# Reading the interface of a minibinder against a DUF982 protein

The target is a DUF982 domain-containing protein from Rhizobiaceae.

Target sequence: MASVITILFSSRWRRSVNVGTDDLLSLQIRGPADAIRHMRENFRCKSGPTYWHAFELCHAAVRGELQTEFARAPFVAACAEDDAVARGG

Starting binder sequence: MKELATLKRKLRLYKGDKPLDKIVDTTAKVYEDGDKILVELTAYGKSVTLVFENMDEAEFYLELIGMSYFNDGKIQRTSESQLENLFKNV

Here is the predicted structure of the unmutated complex.
């Protein structure tokens, strides 16, 4: 019997994550799918265990294998690490 | 149900940043079914059907797993764990 998976791109966290250091220029990331897009498109450093942990948990949430809210904290941690890299200088 | 595309790719498995010494032949058949997009994904001798709300979501997800519409014949990468997890209940 064939397996069917509905991909859950519309899932949202109870509280969005605002990314960026300037309140006027911040991006609002509303859930795991938005997080994956942001990580692929906007991160300066797409490597390391914090990045891949966040990526894997957000992907699992999009597949319905992880409760949506459990992917939020890993994503916030990845953002903090990428923000530190972006300021490196 | 209308078939829109068939994509065949050789995907190199990765664990995080590490390439693994394994390549998986993967086929994605893309269908339009009413207002949904279905992708029949075949790998590991198994098949799974992925359901998307629209083509933009399907294309993004396919690209995420290394099955992008544009392919220059080069082997693409995919996450070992994420690809295997799609088939774990088949």
């Amino acid at each position: 019997m064939a397996s069917v998976i509905t991909i859950l791109f519309s899932s949202r966290w109870r509280r969005s994550v605002n990314v960026g250091t300037d309140d006027l220029l911040s991006l609002q990331i509303r859930g795991p799918a938005d997080a994956i897009r942001h990580m692929r498109e906007n991160f300066r450093c797409k490597s390391g265990p914090t990045y891949w942990h966040a990526f894997e948990l957000c992907h699992a949430a999009v597949r319905g294998e992880l409760q949506t809210e459990f992917a939020r904290a890993p994503f916030v941690a990845a953002c903090a690490e990428d923000d530190a890299v972006a300021r490196g200088g | 149900m209308k078939e829109l595309a068939t994509l065949k790719r050789k995907l190199r498995l990765y664990k995080g940043d590490k390439p693994l010494d394994k390549i998986v032949d993967t086929t994605a058949k893309v269908y339009e079914d009413g207002d949904k997009i279905l992708v029949e994904l075949t790998a590991y001798g198994k098949s799974v059907t992925l359901v998307f709300e629209n083509m933009d979501e399907a294309e993004f997800y396919l690209e995420l797993i290394g099955m992008s519409y544009f392919n220059d014949g080069k082997i693409q990468r995919t996450s070992e764990s994420q690809l295997e997890n799609l088939f774990k209940n088949v």

Every structure here is computed, and every outcome comes from comparing predicted interfaces rather than from measurement.

## Design 1

Does V51S/Y61S enhance the starting binder's predicted binding?

Result: No, it reduces predicted binding. Binder position 51, in strand 4, keeps its backbone hydrogen bonds to target I5 and I7. In helix 1, however, binder Y61 rests against target I7, F9 and H59 and hydrogen-bonds to H59, whereas serine only grazes I7 and F9. The missing ring is the likelier cause, though both replacements arrive together.

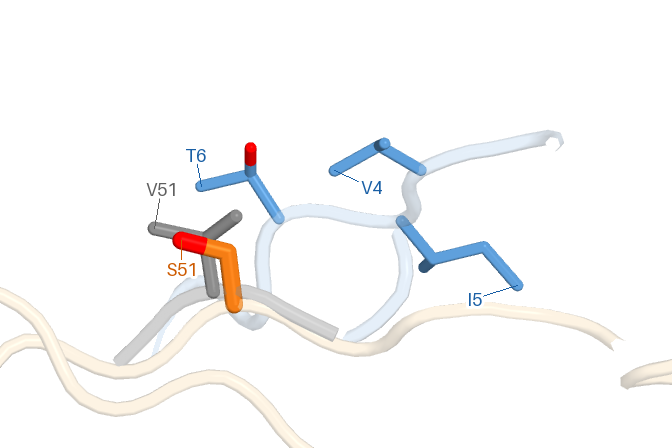
V51S beside target V4, I5 and T6, with the old side chain gray, the new one orange and target residues blue. Each close-up shows one of several predicted models, with close polar atoms joined by dashes; the text follows the consensus of the predictions, so the two can differ.

## Design 2

Is the Y61A/Q82E variant predicted to be a stronger binder?

Result: No, it is modelled as far weaker, with no reliable placement on the target. Alanine removes the ring at binder position 61, while glutamate puts a charge where Q82, in helix 2, hydrogen-bonds to target H59 and R63. Either change could be responsible.

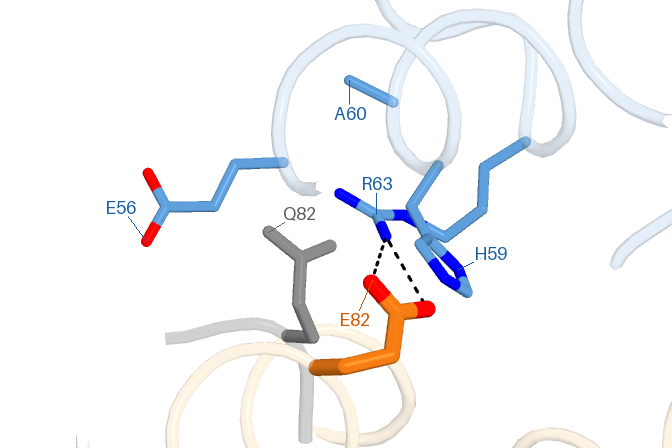
Q82E with target E56, H59, A60 and R63.

## Design 3

Is L50I/V51L likely to gain or lose affinity?

Result: Likely to lose affinity. The binder's side chain at 50 shifts from target I5 to I7, and position 51 keeps its backbone bond to I5 but loses that to I7. Binder V48 also leaves target S3. Even these conservative replacements seem to disturb the pairing of the binder and target strands.

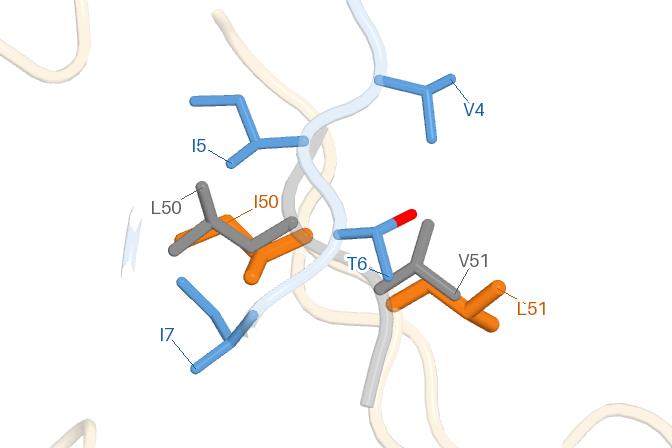
L50I/V51L alongside target V4, I5, T6 and I7.

## Design 4

Relative to the running best, would L64M be expected to raise or lower binding?

Result: Neither; it would likely leave binding about unchanged. Binder L64, in helix 1, nestles against target I36, F55 and H59. Methionine keeps these neighbors and also reaches R40, suggesting that a flexible hydrophobic chain of similar size serves equally well. Leucine stays.

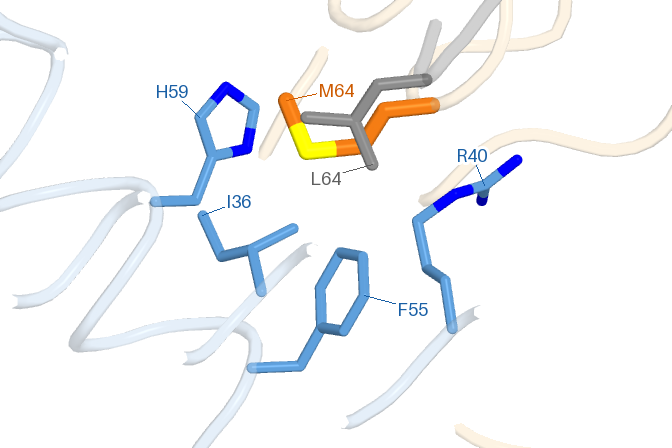
L64M among target I36, R40, F55 and H59.

## Design 5

Does Y61S alone enhance predicted binding?

Result: No, it reduces predicted binding. Serine merely brushes target F9, giving up the tyrosine's contacts with I7 and H59. Binder L64 also loses target F55, and binder Q82 its hydrogen bond to target H59. This replacement is therefore costly even without V51S, probably because the ring both covers hydrophobic surface and steadies its neighbors.

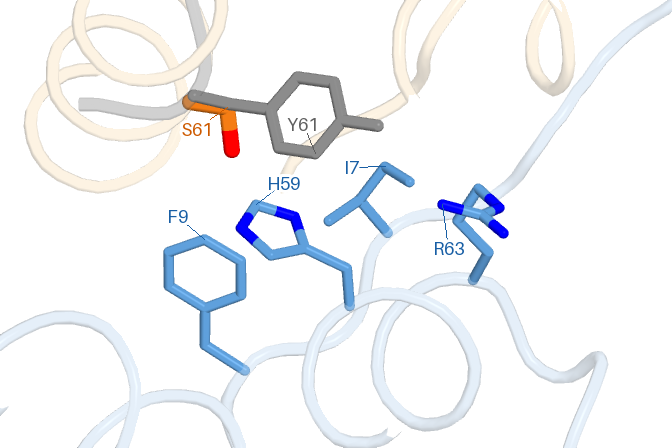
Y61S with target I7, F9, H59 and R63.

## Design 6

Is the F52N variant expected to be a stronger binder?

Result: No, it is predicted to bind about as well. In binder strand 4, asparagine touches target I7 as phenylalanine does, and binder L50 now reaches I7 too. An aromatic ring appears dispensable here, but the replacement is not kept.

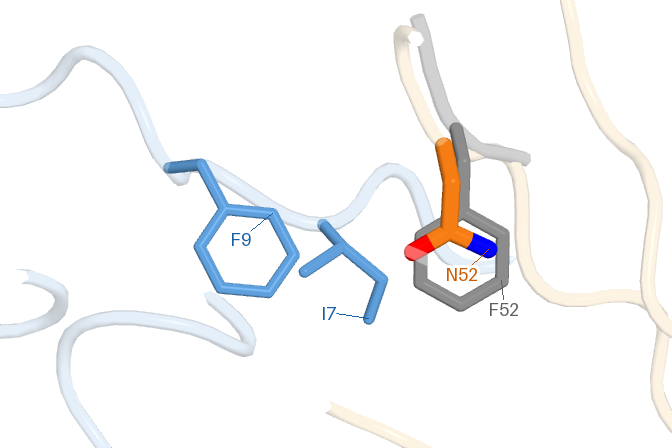
F52N near target I7 and F9.

## Design 7

Is G16I/V90L likely to gain or lose affinity?

Result: Likely to lose it. Both binder loop positions make fuller contact, I16 with target W52 and L90 with target S3. Yet binder D17 loses its hold on target W52, including a hydrogen bond, along with its bond to the backbone of target G48. The added bulk may displace existing interactions, though neither replacement is tested alone.

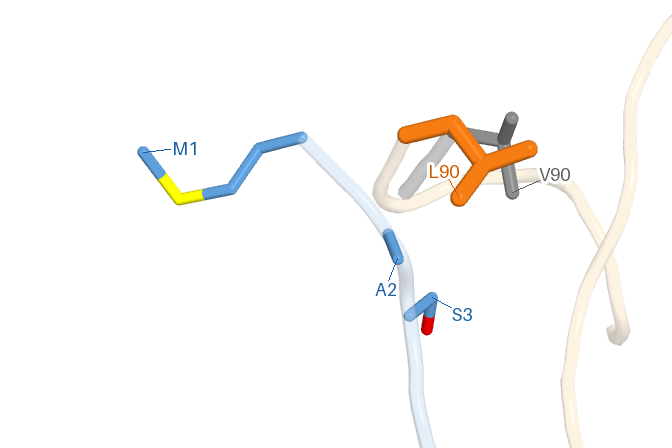
V90L beside target M1, A2 and S3.

## Design 8

Would K88F be expected to raise or lower binding relative to the running best?

Result: Lower it, most likely. Binder K88, in helix 2, forms a salt bridge with target E65. Phenylalanine carries no charge and finds no lasting partner, so the lost ion pair is a plausible explanation.

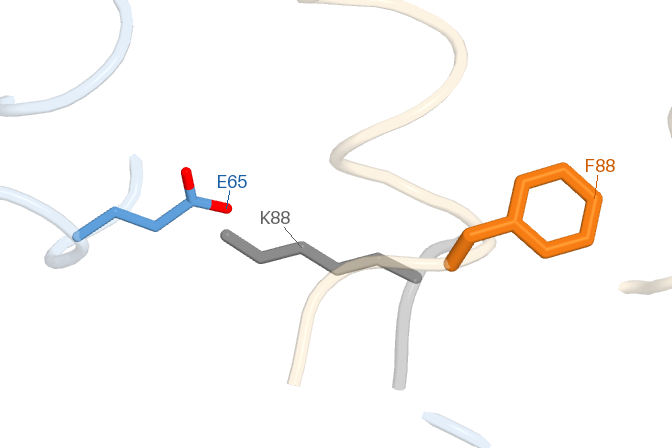
K88F with target E65.

## Design 9

Does F52Y enhance modelled binding?

Result: No, it reduces modelled binding. Either ring at binder position 52 lies against target I7. Elsewhere, binder D17 loses its hydrogen bonds to target G48 and W52, while binder Q82 and N85 gain contact with target F55 and R63, respectively. The hydroxyl may shift how the binder sits, but the local contacts do not explain the loss.

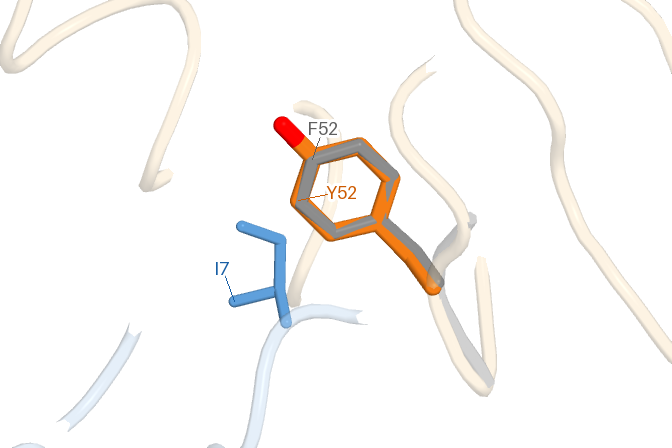
F52Y next to target I7.

## Design 10

Is A5S/I23E likely to gain or lose affinity?

Result: Likely neither; affinity probably holds. These positions in binder strands 1 and 2 make no persistent target contact before or after, which fits the neutral outcome. The starting binder remains the running best.

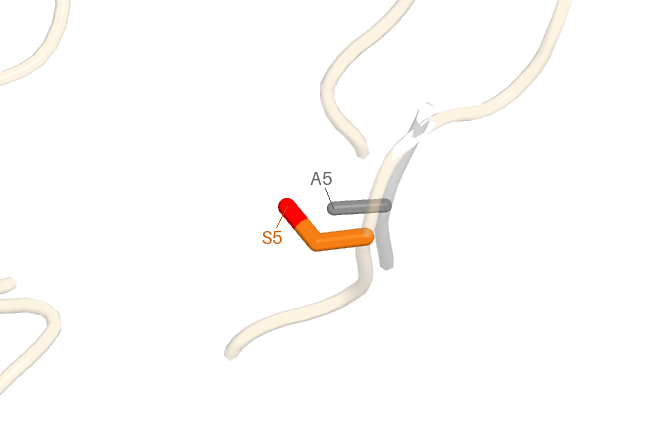
A5S, with no target residue near enough to draw.

## Design 11

Relative to the running best, would E57Q/F60Y be expected to raise or lower binding?

Result: Raise it, most likely, and both helix 1 replacements are carried forward. Binder Q57 sheds a negative charge, stays against target F9 and adds a hydrogen bond to S10. Binder Y60 retains target F9 and R37 but gives up I36 and R40. Binder E53 also bonds to target S10, and binder Y61 reaches target V62.

Better polar pairing around target S10 may explain the gain, though this design cannot separate the replacements. Binder D17 loses its hydrogen bonds here too, so they appear not to be essential.

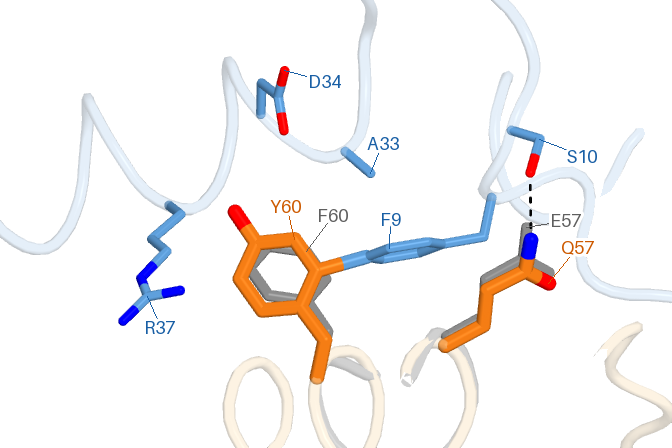
E57Q/F60Y, with the old binder laid onto the new pose, near target F9, S10, A33, D34 and R37.

## Design 12

Does Y61R enhance the predicted binding of the new running best?

Result: No, it sharply reduces predicted binding, and no dependable bound arrangement emerges. Binder Y61 lies on target I7, F9 and V62. Arginine is long, but its charged tip is presumably a poor match for that hydrophobic patch.

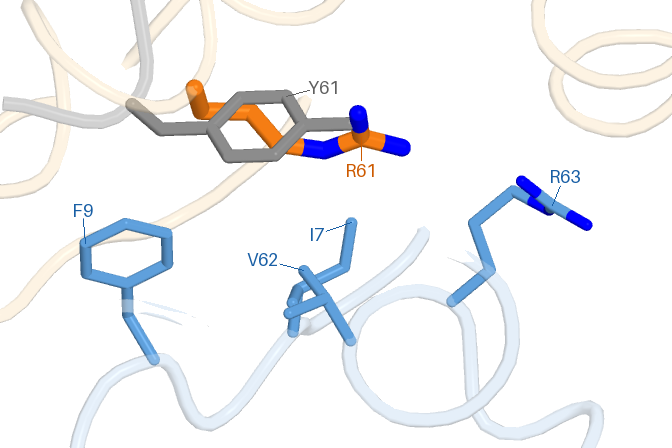
Y61R among target I7, F9, V62 and R63.

## Design 13

Is the E63D variant predicted to be a stronger binder?

Result: Yes, it is modelled as stronger, and D63 joins the running best. In helix 1, binder E63 pairs with target R37 but sits near the negatively charged target E41. The shorter aspartate pairs with target R40 instead. Binder Y60 now hydrogen-bonds to E41, and binder L64 touches R40. Shortening the chain seems to ease repulsion while preserving a salt bridge.

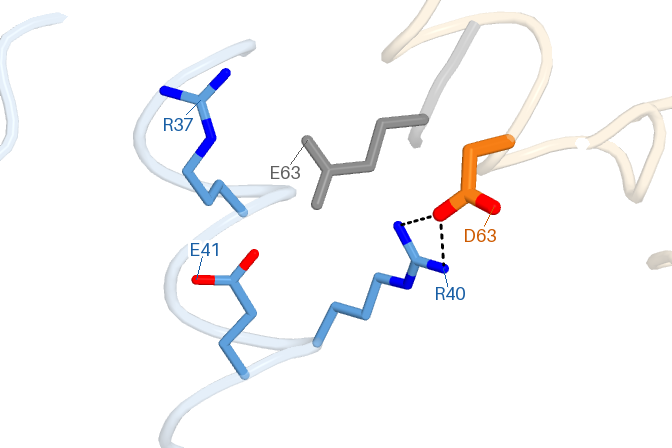
E63D with target R37, R40 and E41.

## Design 14

Is L64R likely to gain or lose affinity?

Result: Likely to lose a great deal. Binder L64 sits against target I36 and R40, and with arginine the complex can no longer be modelled with confidence. A positive charge is probably unwelcome beside both a hydrophobic side chain and another arginine.

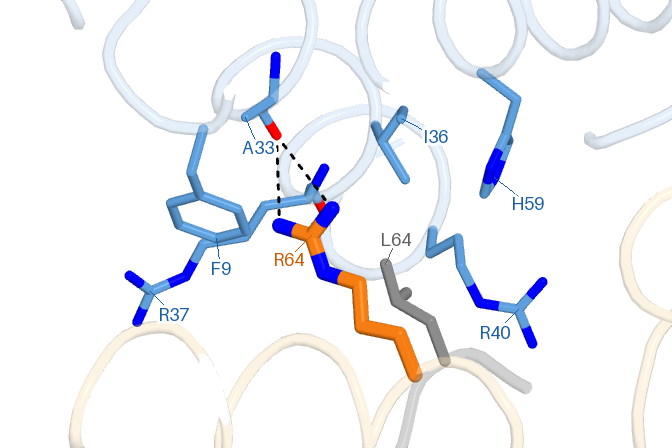
L64R with target F9, I36, R37, R40 and H59.

## Design 15

Would Q57E be expected to raise or lower binding relative to the running best?

Result: Lower it, most likely, and by a wide margin. The restored glutamate still touches target F9, but hydrogen bonds vanish between binder E53 and target S10 and between binder Y60 and target E41. This reversal isolates position 57: glutamine matters in the present background. Since the side chains are similar in shape, charge or the amide's ability to donate hydrogen bonds probably makes the difference.

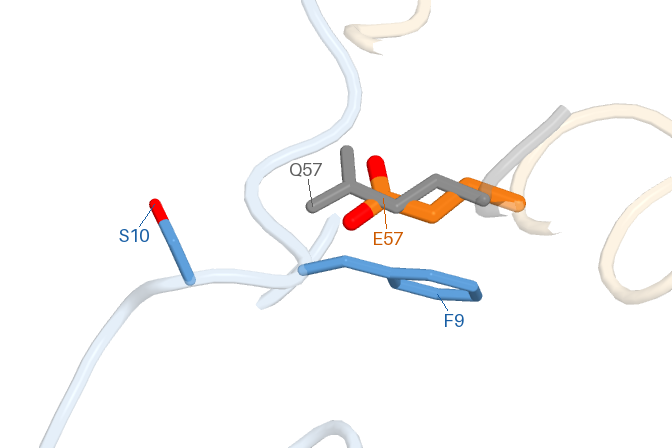
Q57E beside target F9 and S10.

## Design 16

Does Q57F/Y60F enhance predicted binding?

Result: No, it greatly reduces predicted binding. Both rings touch target F9, and binder F60 gains target I36 but lacks the hydroxyl that bonds to E41. Binder Y61 and L64 gain contacts, while binder S79 and Q82 leave target F55 and binder S81 loses its hydrogen bond to target E56. Extra hydrophobic contact apparently cannot offset these losses, although each replacement's share is unknown.

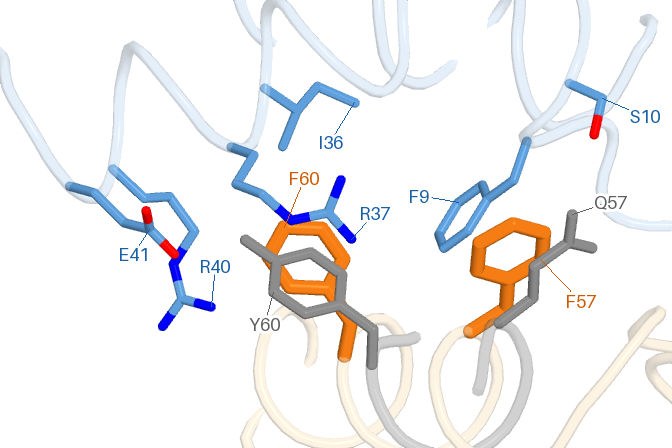
Q57F/Y60F with target F9, S10, I36, R37, R40 and E41.

## Design 17

Is the L64F/K88R variant expected to be a stronger binder?

Result: No, it is predicted to be much weaker. Binder F64 keeps target I36 but trades R40 for F9, R37 and H59. Binder R88, although still positive, loses the salt bridge to target E65. The bulkier ring, the missing ion pair or both could be responsible.

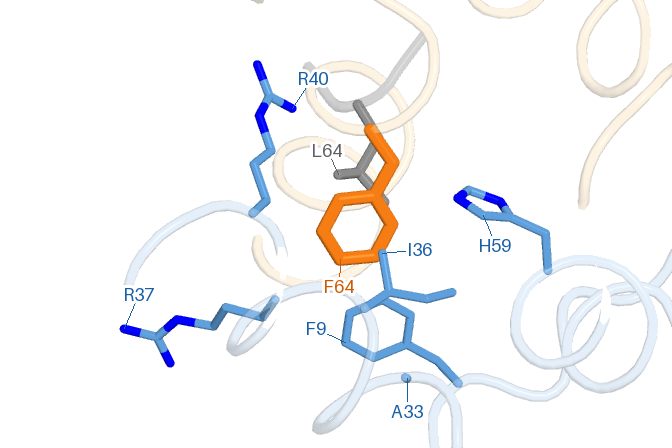
L64F among target F9, I36, R37, R40 and H59.

## What the target wants from a binder

The overall best is design 13, carrying E57Q/F60Y/E63D, with far better predicted binding than the starting binder.

Final binder sequence: MKELATLKRKLRLYKGDKPLDKIVDTTAKVYEDGDKILVELTAYGKSVTLVFENMDQAEYYLDLIGMSYFNDGKIQRTSESQLENLFKNV

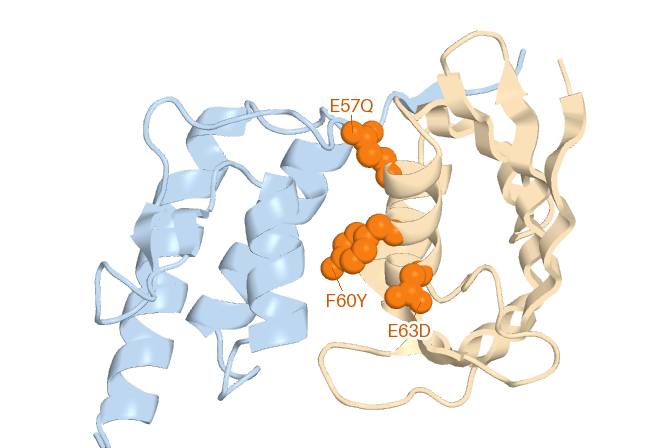
The whole final complex, with the target pale blue, the binder pale orange and side chains that differ from the start as orange spheres.

The predictions favor an undisturbed strand pairing, with the backbones of binder T49 and V51 bonded to target S3, I5 and I7, and binder V48 and L50 lying against the same stretch. Binder position 52 accepts phenylalanine or asparagine but fares worse with tyrosine.

In binder helix 1, they favor tyrosine at 61 over target I7 and F9, and leucine at 64 against target I36, with methionine comparable where tried. Around this hydrophobic center they prefer polar binder residues: neutral glutamine at 57 and short, acidic aspartate at 63 facing target R40. Binder Y60 bonds to target E41, though its own contribution is never isolated. In helix 2, the favored binder keeps Q82 against target F55, E56, H59 and R63, and K88 paired with target E65.

The predictions argue against arginine at binder position 61 or 64, a small side chain at 61, a return to glutamate at 57, and replacements that break the salt bridge at 88. None of the designs that add hydrophobic bulk improves predicted binding.